User: Here are a Bola-like protein from an unclassified Coemansia and a nanobody designed against it.

Target: MSSLPDDIKLKAEAEFPGCQVFLDDISGGCGAMYRVTLVWDGFEGMNRLKKHQRVNAAFKAEIAKMHAFEQKTFTKAQYEEELAKTATNPEETQ

Starting nanobody: QVQLQESGGGLVQPGGSLRLSCAASGTDSNIDNMGWYRQAPGKERELVASILSEDWIIYAESVEGRFTISRDNVKNTLYLQMNSLKPEDTAMYYCRDILRDSWGQGTQVTVSS

The predicted pose of the binder on its target:
């Protein structure tokens, strides 16, 4: 018996060996909308379109079960750089 | 949505130690992709330490060797052990759930003689 998050994790390990995968249920708990964050050095040299296509191909069956699918893709270095981006934007509201 | 509550800040002498805690609620029992940030007066908020997964821990260069991030998945609590504290470590320290971009209220650390 497997859930959609479990299926995504297993597929990520098979299709992106050595990746880190993080899932966020963006449906507020309804279980049909997910954001997948993939950190994988195999993305090195790929532009955004190539990464998007690669991820969509890998999760085709899982995406078909969702109302919405969002992806964020990084190399390890890019993700560490992303962490250094602070919450300055939330601090700039009114 | 996740809720975060920091504690453990205070006034300490240079060379002293403090242990910060961040209790997480409204999430799973595993608290991965979490971090500690700090903001000193007049400065931007900066990353201090993060634990992205069991094998992926990051420290700012200025605190490496002195601070240790850890977690307790039974208590859903993130920790920051701060040793050999210096006056430049004085700041408001914030816990962040990085994946969900959620922040705690902050806890003040003041290092002064």
């Amino acid at each position: 018996m497997s859930s959609l998050p479990d299926d995504i994790k297993l597929k990520a390990e098979a299709e992106f060996p050595g990746c880190q995968v993080f899932l966020d249920d963006i449906s507020g708990g309804c279980g049909a909308m997910y954001r997948v964050t993939l950190v994988w050095d195999g993305f090195e040299g790929m532009n955004r379109l190539k990464k998007h296509q690669r991820v969509n191909a890998a999760f085709k069956a899982e995406i078909a079960k969702m109302h919405a699918f969002e992806q964020k893709t990084f190399t390890k270095a890019q993700y560490e750089e992303e962490l250094a981006k602070t919450a300055t934007n939330p601090e700039e509201t009114q | 949505q996740v809720q975060l509550q920091e504690s453990g800040g205070g006034l300490v002498q240079p060379g002293g130690s403090l242990r910060l805690s961040c209790a997480a609620s409204g999430t799973d029992s595993n608290i991965d992709n979490m971090g500690w940030y700090r903001q000193a007066p007049g400065k931007e908020r900066e990353l201090v330490a993060s634990i992205l997964s069991e094998d992926w821990i990051i420290y700012a260069e200025s605190v490496e060797g002195r601070f240790t991030i850890s977690r307790d998945n039974v208590k859903n609590t993130l920790y920051l052990q701060m040793n050999s504290l210096k006056p430049e470590d004085t700041a408001m320290y914030y816990c962040r759930d990085i994946l969900r971009d959620s922040w705690g209220q902050g806890t003040q650390v003041t290092v002064s003689s």

How does the nanobody sit?

Expert: It spans strand and helix surfaces of the target. On the strands, binder N33 and L99 rest against target F22, and binder R100 forms a salt bridge with target D24. On the helical side, binder Y37, L52, I58 and I98 gather around target Y79, E80 and L83, while binder W56 reaches across both surfaces. Numbering runs sequentially along each chain, not by an antibody scheme. All structures and effects here come from comparing computed models, not from measurements.

User: Binder L52, in CDR2, lies against target Y79 and L83. What happens to binding with L52I?

Expert: Predicted binding increases, making this the best design so far. I52 keeps both partners and also reaches target F22, so its different branching probably suits this hydrophobic patch. Binder S53 gains a hydrogen bond to target Q20, while binder Y37 and R45 leave target T86.

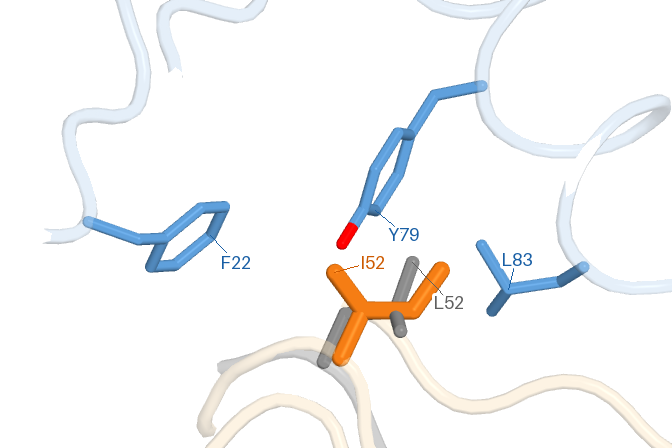
L52I with target F22, Y79 and L83, showing the old side chain in gray, the new one in orange and target residues in blue. Dashes in these pictures mark polar contacts in a single prediction; the text follows the consensus of the predictions, so the two can differ.

User: Binder D101, in CDR3, has no steady target contact. Does D101Q weaken or strengthen binding?

Expert: Neither; predicted binding is steady, and D101 stays. Q101 only grazes target A87, and binder L47 meets target L83. The position seems too peripheral for its charge to matter much.

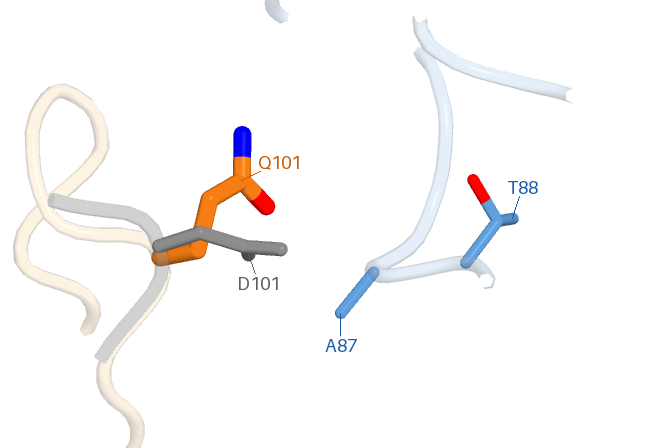
D101Q with target A87 and T88.

User: Binder R96, also in CDR3, just brushes target L83. Tell me plainly whether R96W helps or harms.

Expert: It harms predicted binding severely, so R96 stays. W96 rests against target T86, which doesn't explain such a drop. Perhaps the rigid ring fits poorly at the base of CDR3, or arginine helps support the loop.

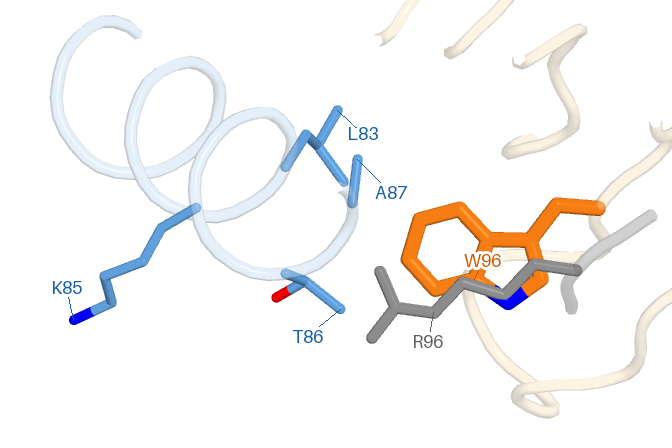
R96W with target L83, K85, T86 and A87.

User: Binder W56, in CDR2, touches target Q20, V39, K76, Y79 and E80, and hydrogen-bonds to E80. Which binds more tightly, the W56Y variant or the best design so far?

Expert: The best design so far, by prediction. Y56 keeps the hydrogen bond and still touches Q20, K76 and E80, but loses V39 and Y79. Tryptophan's broader ring system is probably needed to cover that hydrophobic surface.

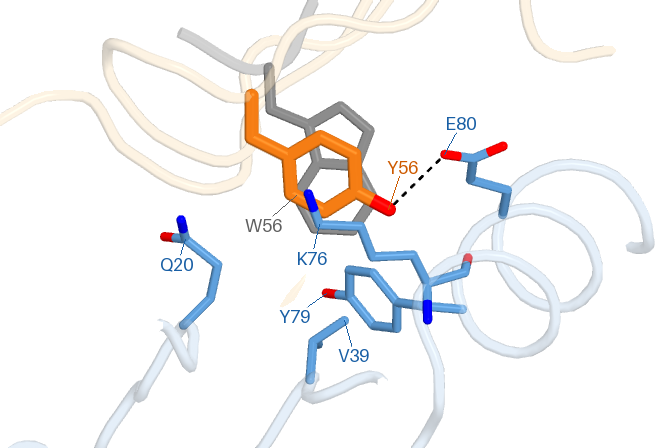
W56Y with target Q20, V39, K76, Y79 and E80.

User: Binder N33, in CDR1, touches target F22 and hydrogen-bonds to Y79, while binder S53, in CDR2, hydrogen-bonds to target Q20. What happens with N33R and S53N together?

Expert: Predicted binding decreases, and neither is kept. N53 still bonds to Q20. R33 stays on F22 but trades the Y79 bond for a salt bridge with target D24, and binder R100 loses its own bridge there. Binder W56 and L99 also lose packing against target E80 and F22, respectively. The arginines may compete for D24, though the two substitutions can't be judged separately.

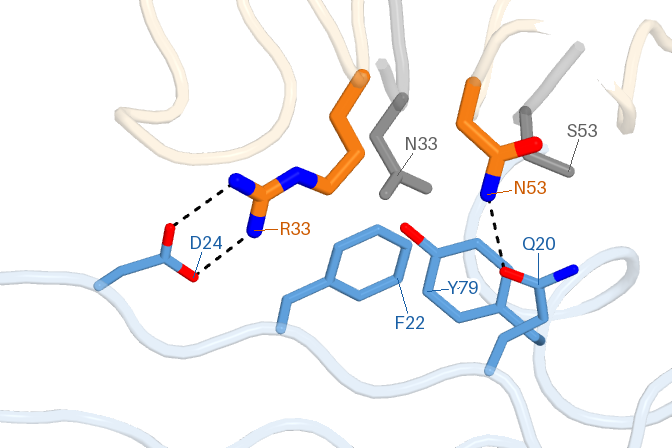
N33R and S53N with target Q20, F22, D24 and Y79.

User: Binder S50, in CDR2, lightly touches target L83. Does S50D weaken or strengthen binding?

Expert: It weakens binding in the model, so S50 stays. D50 likewise only skims L83, and binder N33 loses its packing against target F22. A carboxylate beside a leucine probably gives up water without gaining a polar partner.

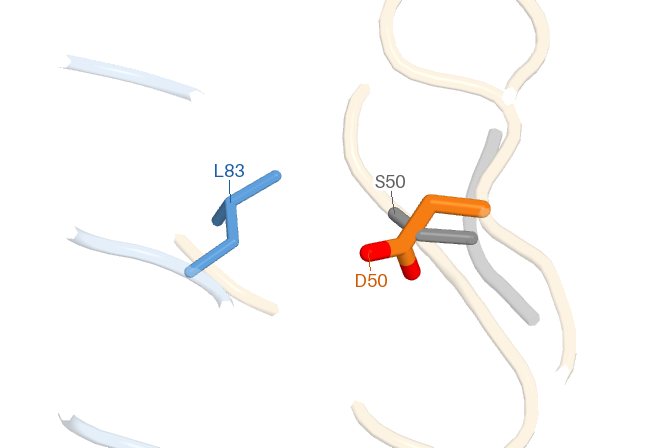
S50D with target L83.

User: Binder R100, in CDR3, has that salt bridge with target D24. Does R100K help or harm?

Expert: Neither, really, in the prediction, and R100 stays. K100 makes the same bridge, suggesting that either positive side chain serves here.

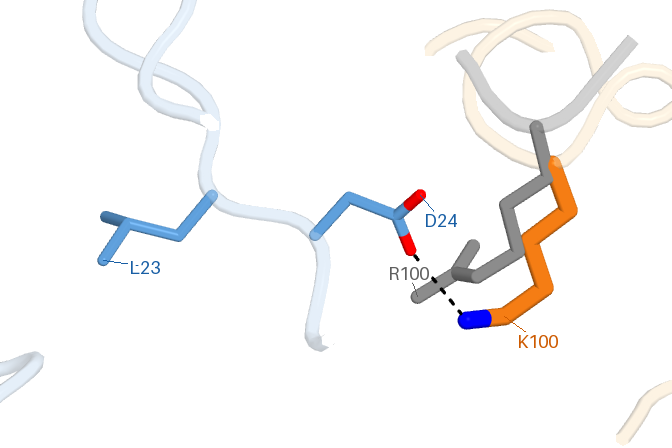
R100K with target L23 and D24.

User: Back to binder N33, against target F22 and bonded to Y79. Which binds more tightly, N33F or the best design so far?

Expert: The best design so far is expected to. F33 touches target Q20, F22, V39 and Y79, but the hydrogen bond is gone and the nanobody shifts. Binder L47, I98 and L99 gain contacts, while binder I52 leaves F22, and S53 and W56 leave Q20. The ring seems to make room for itself at its neighbours' expense.

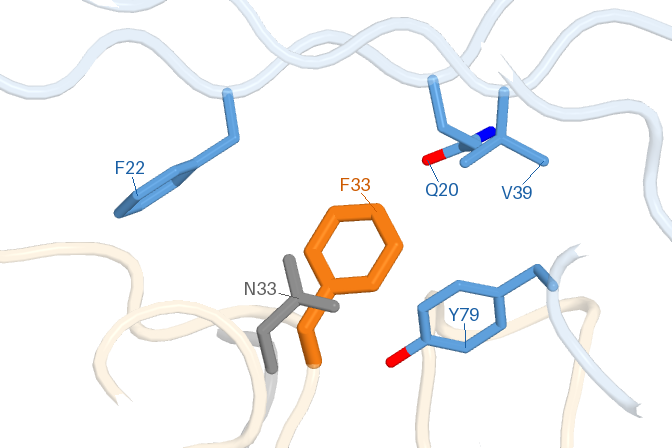
N33F with target Q20, F22, V39 and Y79.

User: Binder I98, in CDR3, leans on target L83. What does I98F do to binding?

Expert: Predicted binding stays put, so I98 remains. F98 leans on L83 too, and binder L47 meets target A84. There appears to be room for a ring, but little to gain from it.

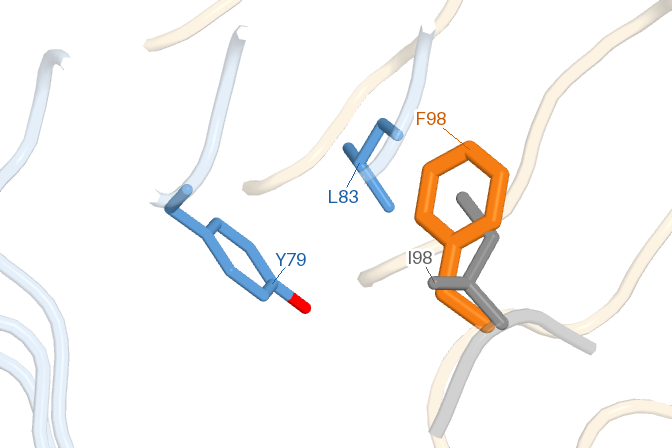
I98F with target Y79 and L83.

User: Does N33Y weaken or strengthen binding, replacing the binder asparagine that meets target F22 and Y79?

Expert: It greatly weakens predicted binding and is set aside. The model finds no reliable placement for the nanobody, so new contacts can't be read. Crowding by the ring is plausible, as with phenylalanine, but remains a guess.

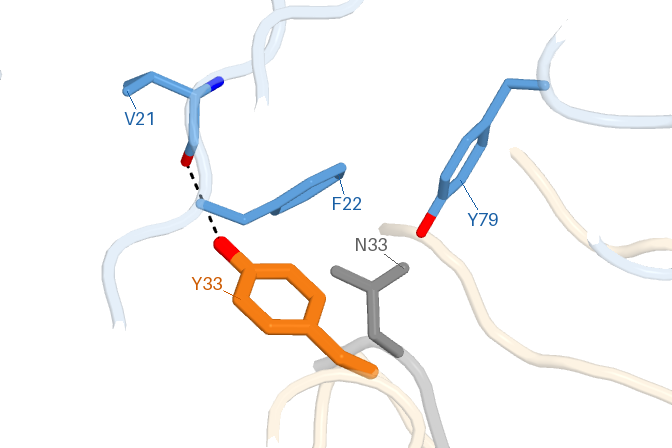
N33Y with target V21, F22 and Y79.

User: Binder I58, in CDR2, rests against target E80. Does I58S help or harm?

Expert: It harms modelled binding, so I58 stays. S58 has no lasting target contact. Glutamate has a nonpolar stem behind its charged tip, which isoleucine can probably cover and serine is too short to reach.

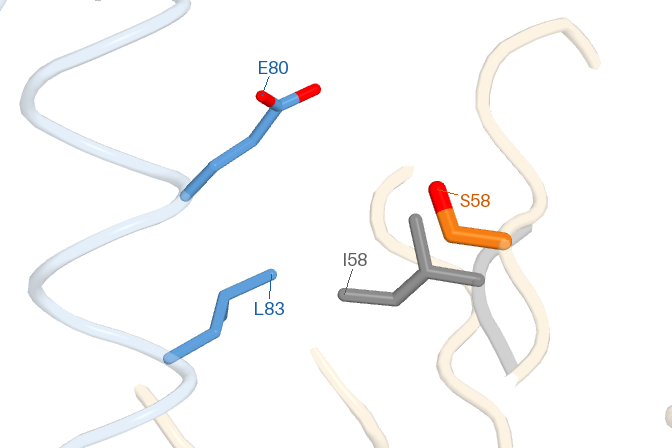
I58S with target E80 and L83.

User: Binder S53 hydrogen-bonds to target Q20. Compare S53P with the best design so far: which binds more tightly?

Expert: The prediction favors the best design so far. P53 bonds to Q20 through its backbone and adds contact with target F22, so the contacts don't explain the loss. Proline's restricted backbone may strain CDR2.

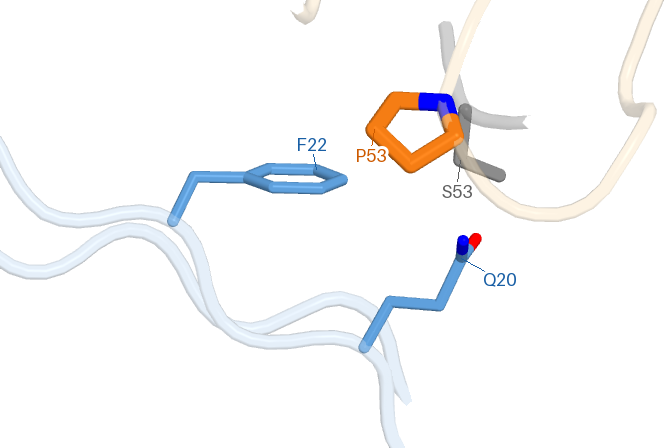
S53P with target Q20 and F22.

User: Binder N33 meets target F22 and Y79, and binder I52 touches both, plus L83. What happens with N33Q and I52L together?

Expert: Computed binding decreases, and neither is kept. Q33 preserves the F22 contact and Y79 bond, and also lies against Y79. L52 loses F22, and binder S53 loses its bond to target Q20. That reverses the gains from L52I and could account for the drop, so glutamine's own effect is unclear.

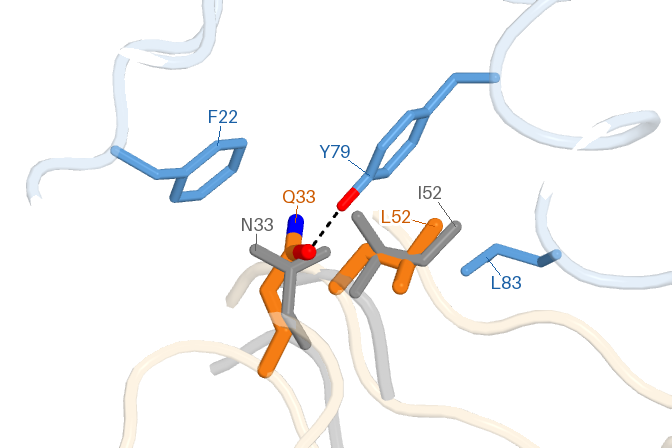
N33Q and I52L with target F22, Y79 and L83.

User: Does S53G, removing the binder serine that bonds to target Q20, weaken or strengthen binding?

Expert: Neither; the prediction is about level, and S53 stays. G53 only brushes target Q20 and F22, and binder W56 loses its Q20 contact and its hydrogen bond to target E80. Those bonds may contribute little, or glycine's flexibility may compensate.

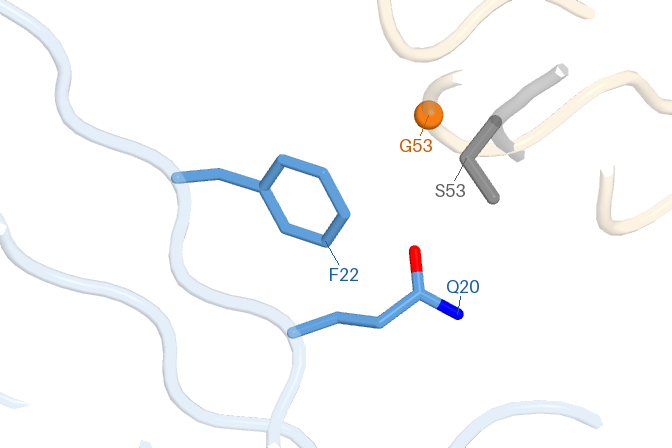
S53G with target Q20 and F22.

User: Return to binder I58, resting on target E80. Does I58D help or harm?

Expert: It is predicted to harm, so I58 stays. D58 puts a negative charge near E80, and binder W56 loses its hydrogen bond to that glutamate. New contacts from binder D32, R96 and L99 don't make up for it. Repulsion probably accompanies the loss of nonpolar cover seen with serine.

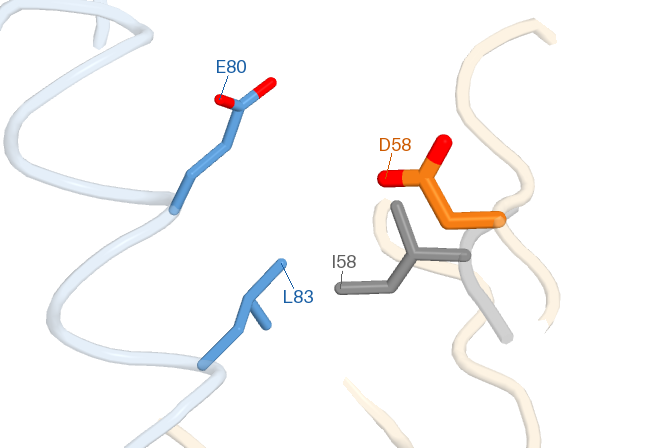
I58D with target E80 and L83.

User: Binder L99, in CDR3, lies against target F22 and D24. Which binds more tightly, L99F or the best design so far?

Expert: The best design so far, according to the model. F99 keeps both contacts and adds target L23, so contacts alone don't explain it. A bulky ring may sit awkwardly against these strands.

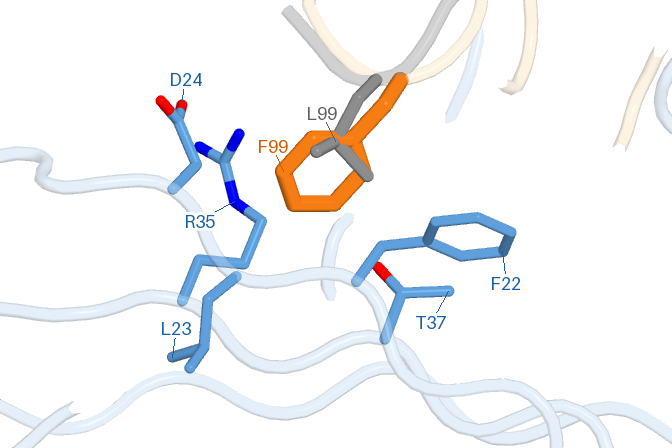
L99F with target F22, L23, D24, R35 and T37.

User: What happens to binding if binder I98, which leans on target L83, is changed by I98Q?

Expert: Predicted binding increases, and I98Q joins L52I in the best design so far. Q98 still leans on L83, and binder L47 meets target A84. Both also appear with I98F, which brings no gain, so they don't explain this one. Glutamine may suit a partly exposed spot, laying its stem on the leucine with its amide in water.

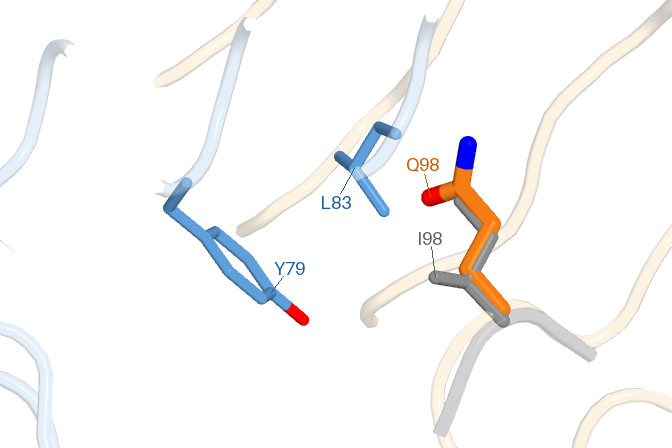
I98Q with target Y79 and L83.

User: In that design, binder S53 bonds to target Q20 and binder L99 touches target F22. Do S53T and L99T together weaken or strengthen binding?

Expert: They strengthen predicted binding, and both are carried forward. T53 lies against Q20 in place of the hydrogen bond, and T99 keeps the F22 contact. Binder R100 loses its salt bridge but still touches target D24. Compact, branched side chains may fit the strands well, though neither substitution can take the credit alone.

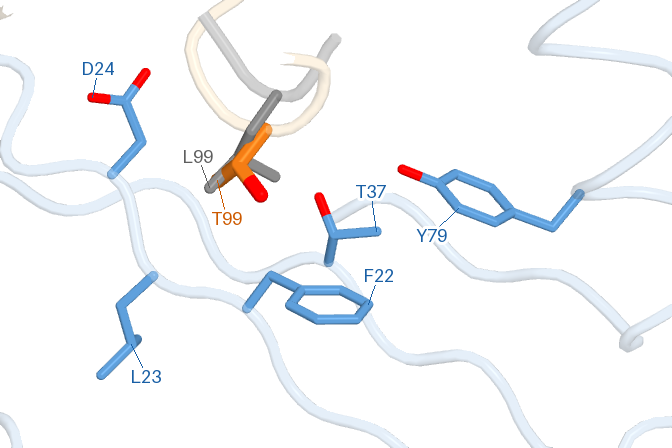
L99T with target F22, L23, D24, T37 and Y79.

User: Which design is best overall?

Expert: The one carrying L52I, S53T, I98Q and L99T. Its predicted binding is far better than the start's, and its interface is modelled with confidence.

Final nanobody: QVQLQESGGGLVQPGGSLRLSCAASGTDSNIDNMGWYRQAPGKERELVASIITEDWIIYAESVEGRFTISRDNVKNTLYLQMNSLKPEDTAMYYCRDQTRDSWGQGTQVTVSS

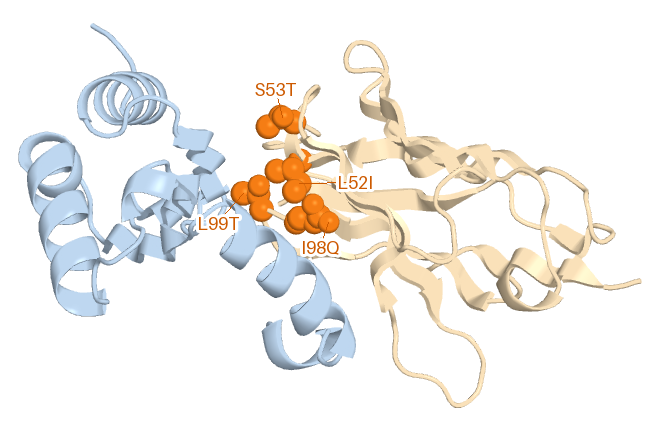
The whole final complex, with the target in pale blue, the binder in pale orange and side chains that differ from the start as orange spheres.

User: What does this target want from a binder?

Expert: The predictions favor close-fitting cover of target F22, Y79 and L83. On the binder, that means isoleucine at 52 touching that whole patch, tryptophan at 56 reaching target V39 and Y79, and nonpolar isoleucine at 58 against target E80. Asparagine is favored at 33, where it hydrogen-bonds to Y79. Binder framework residues Y37 and L47 complete the site, bonding to the backbone of target L83 and touching A84, respectively.

Glutamine is favored at binder 98, and threonines at 53 and 99 do well as a pair. Arginine and lysine serve equally at 100, though the best design does without their salt bridge to target D24.

The predictions argue against aromatic rings at binder 33 and 99, tryptophan at 96, proline at 53, aspartate at 50 or 58, and shrinking 56 or 58. Extra contacts alone are a poor guide, since several variants gain them and are still predicted to bind less well.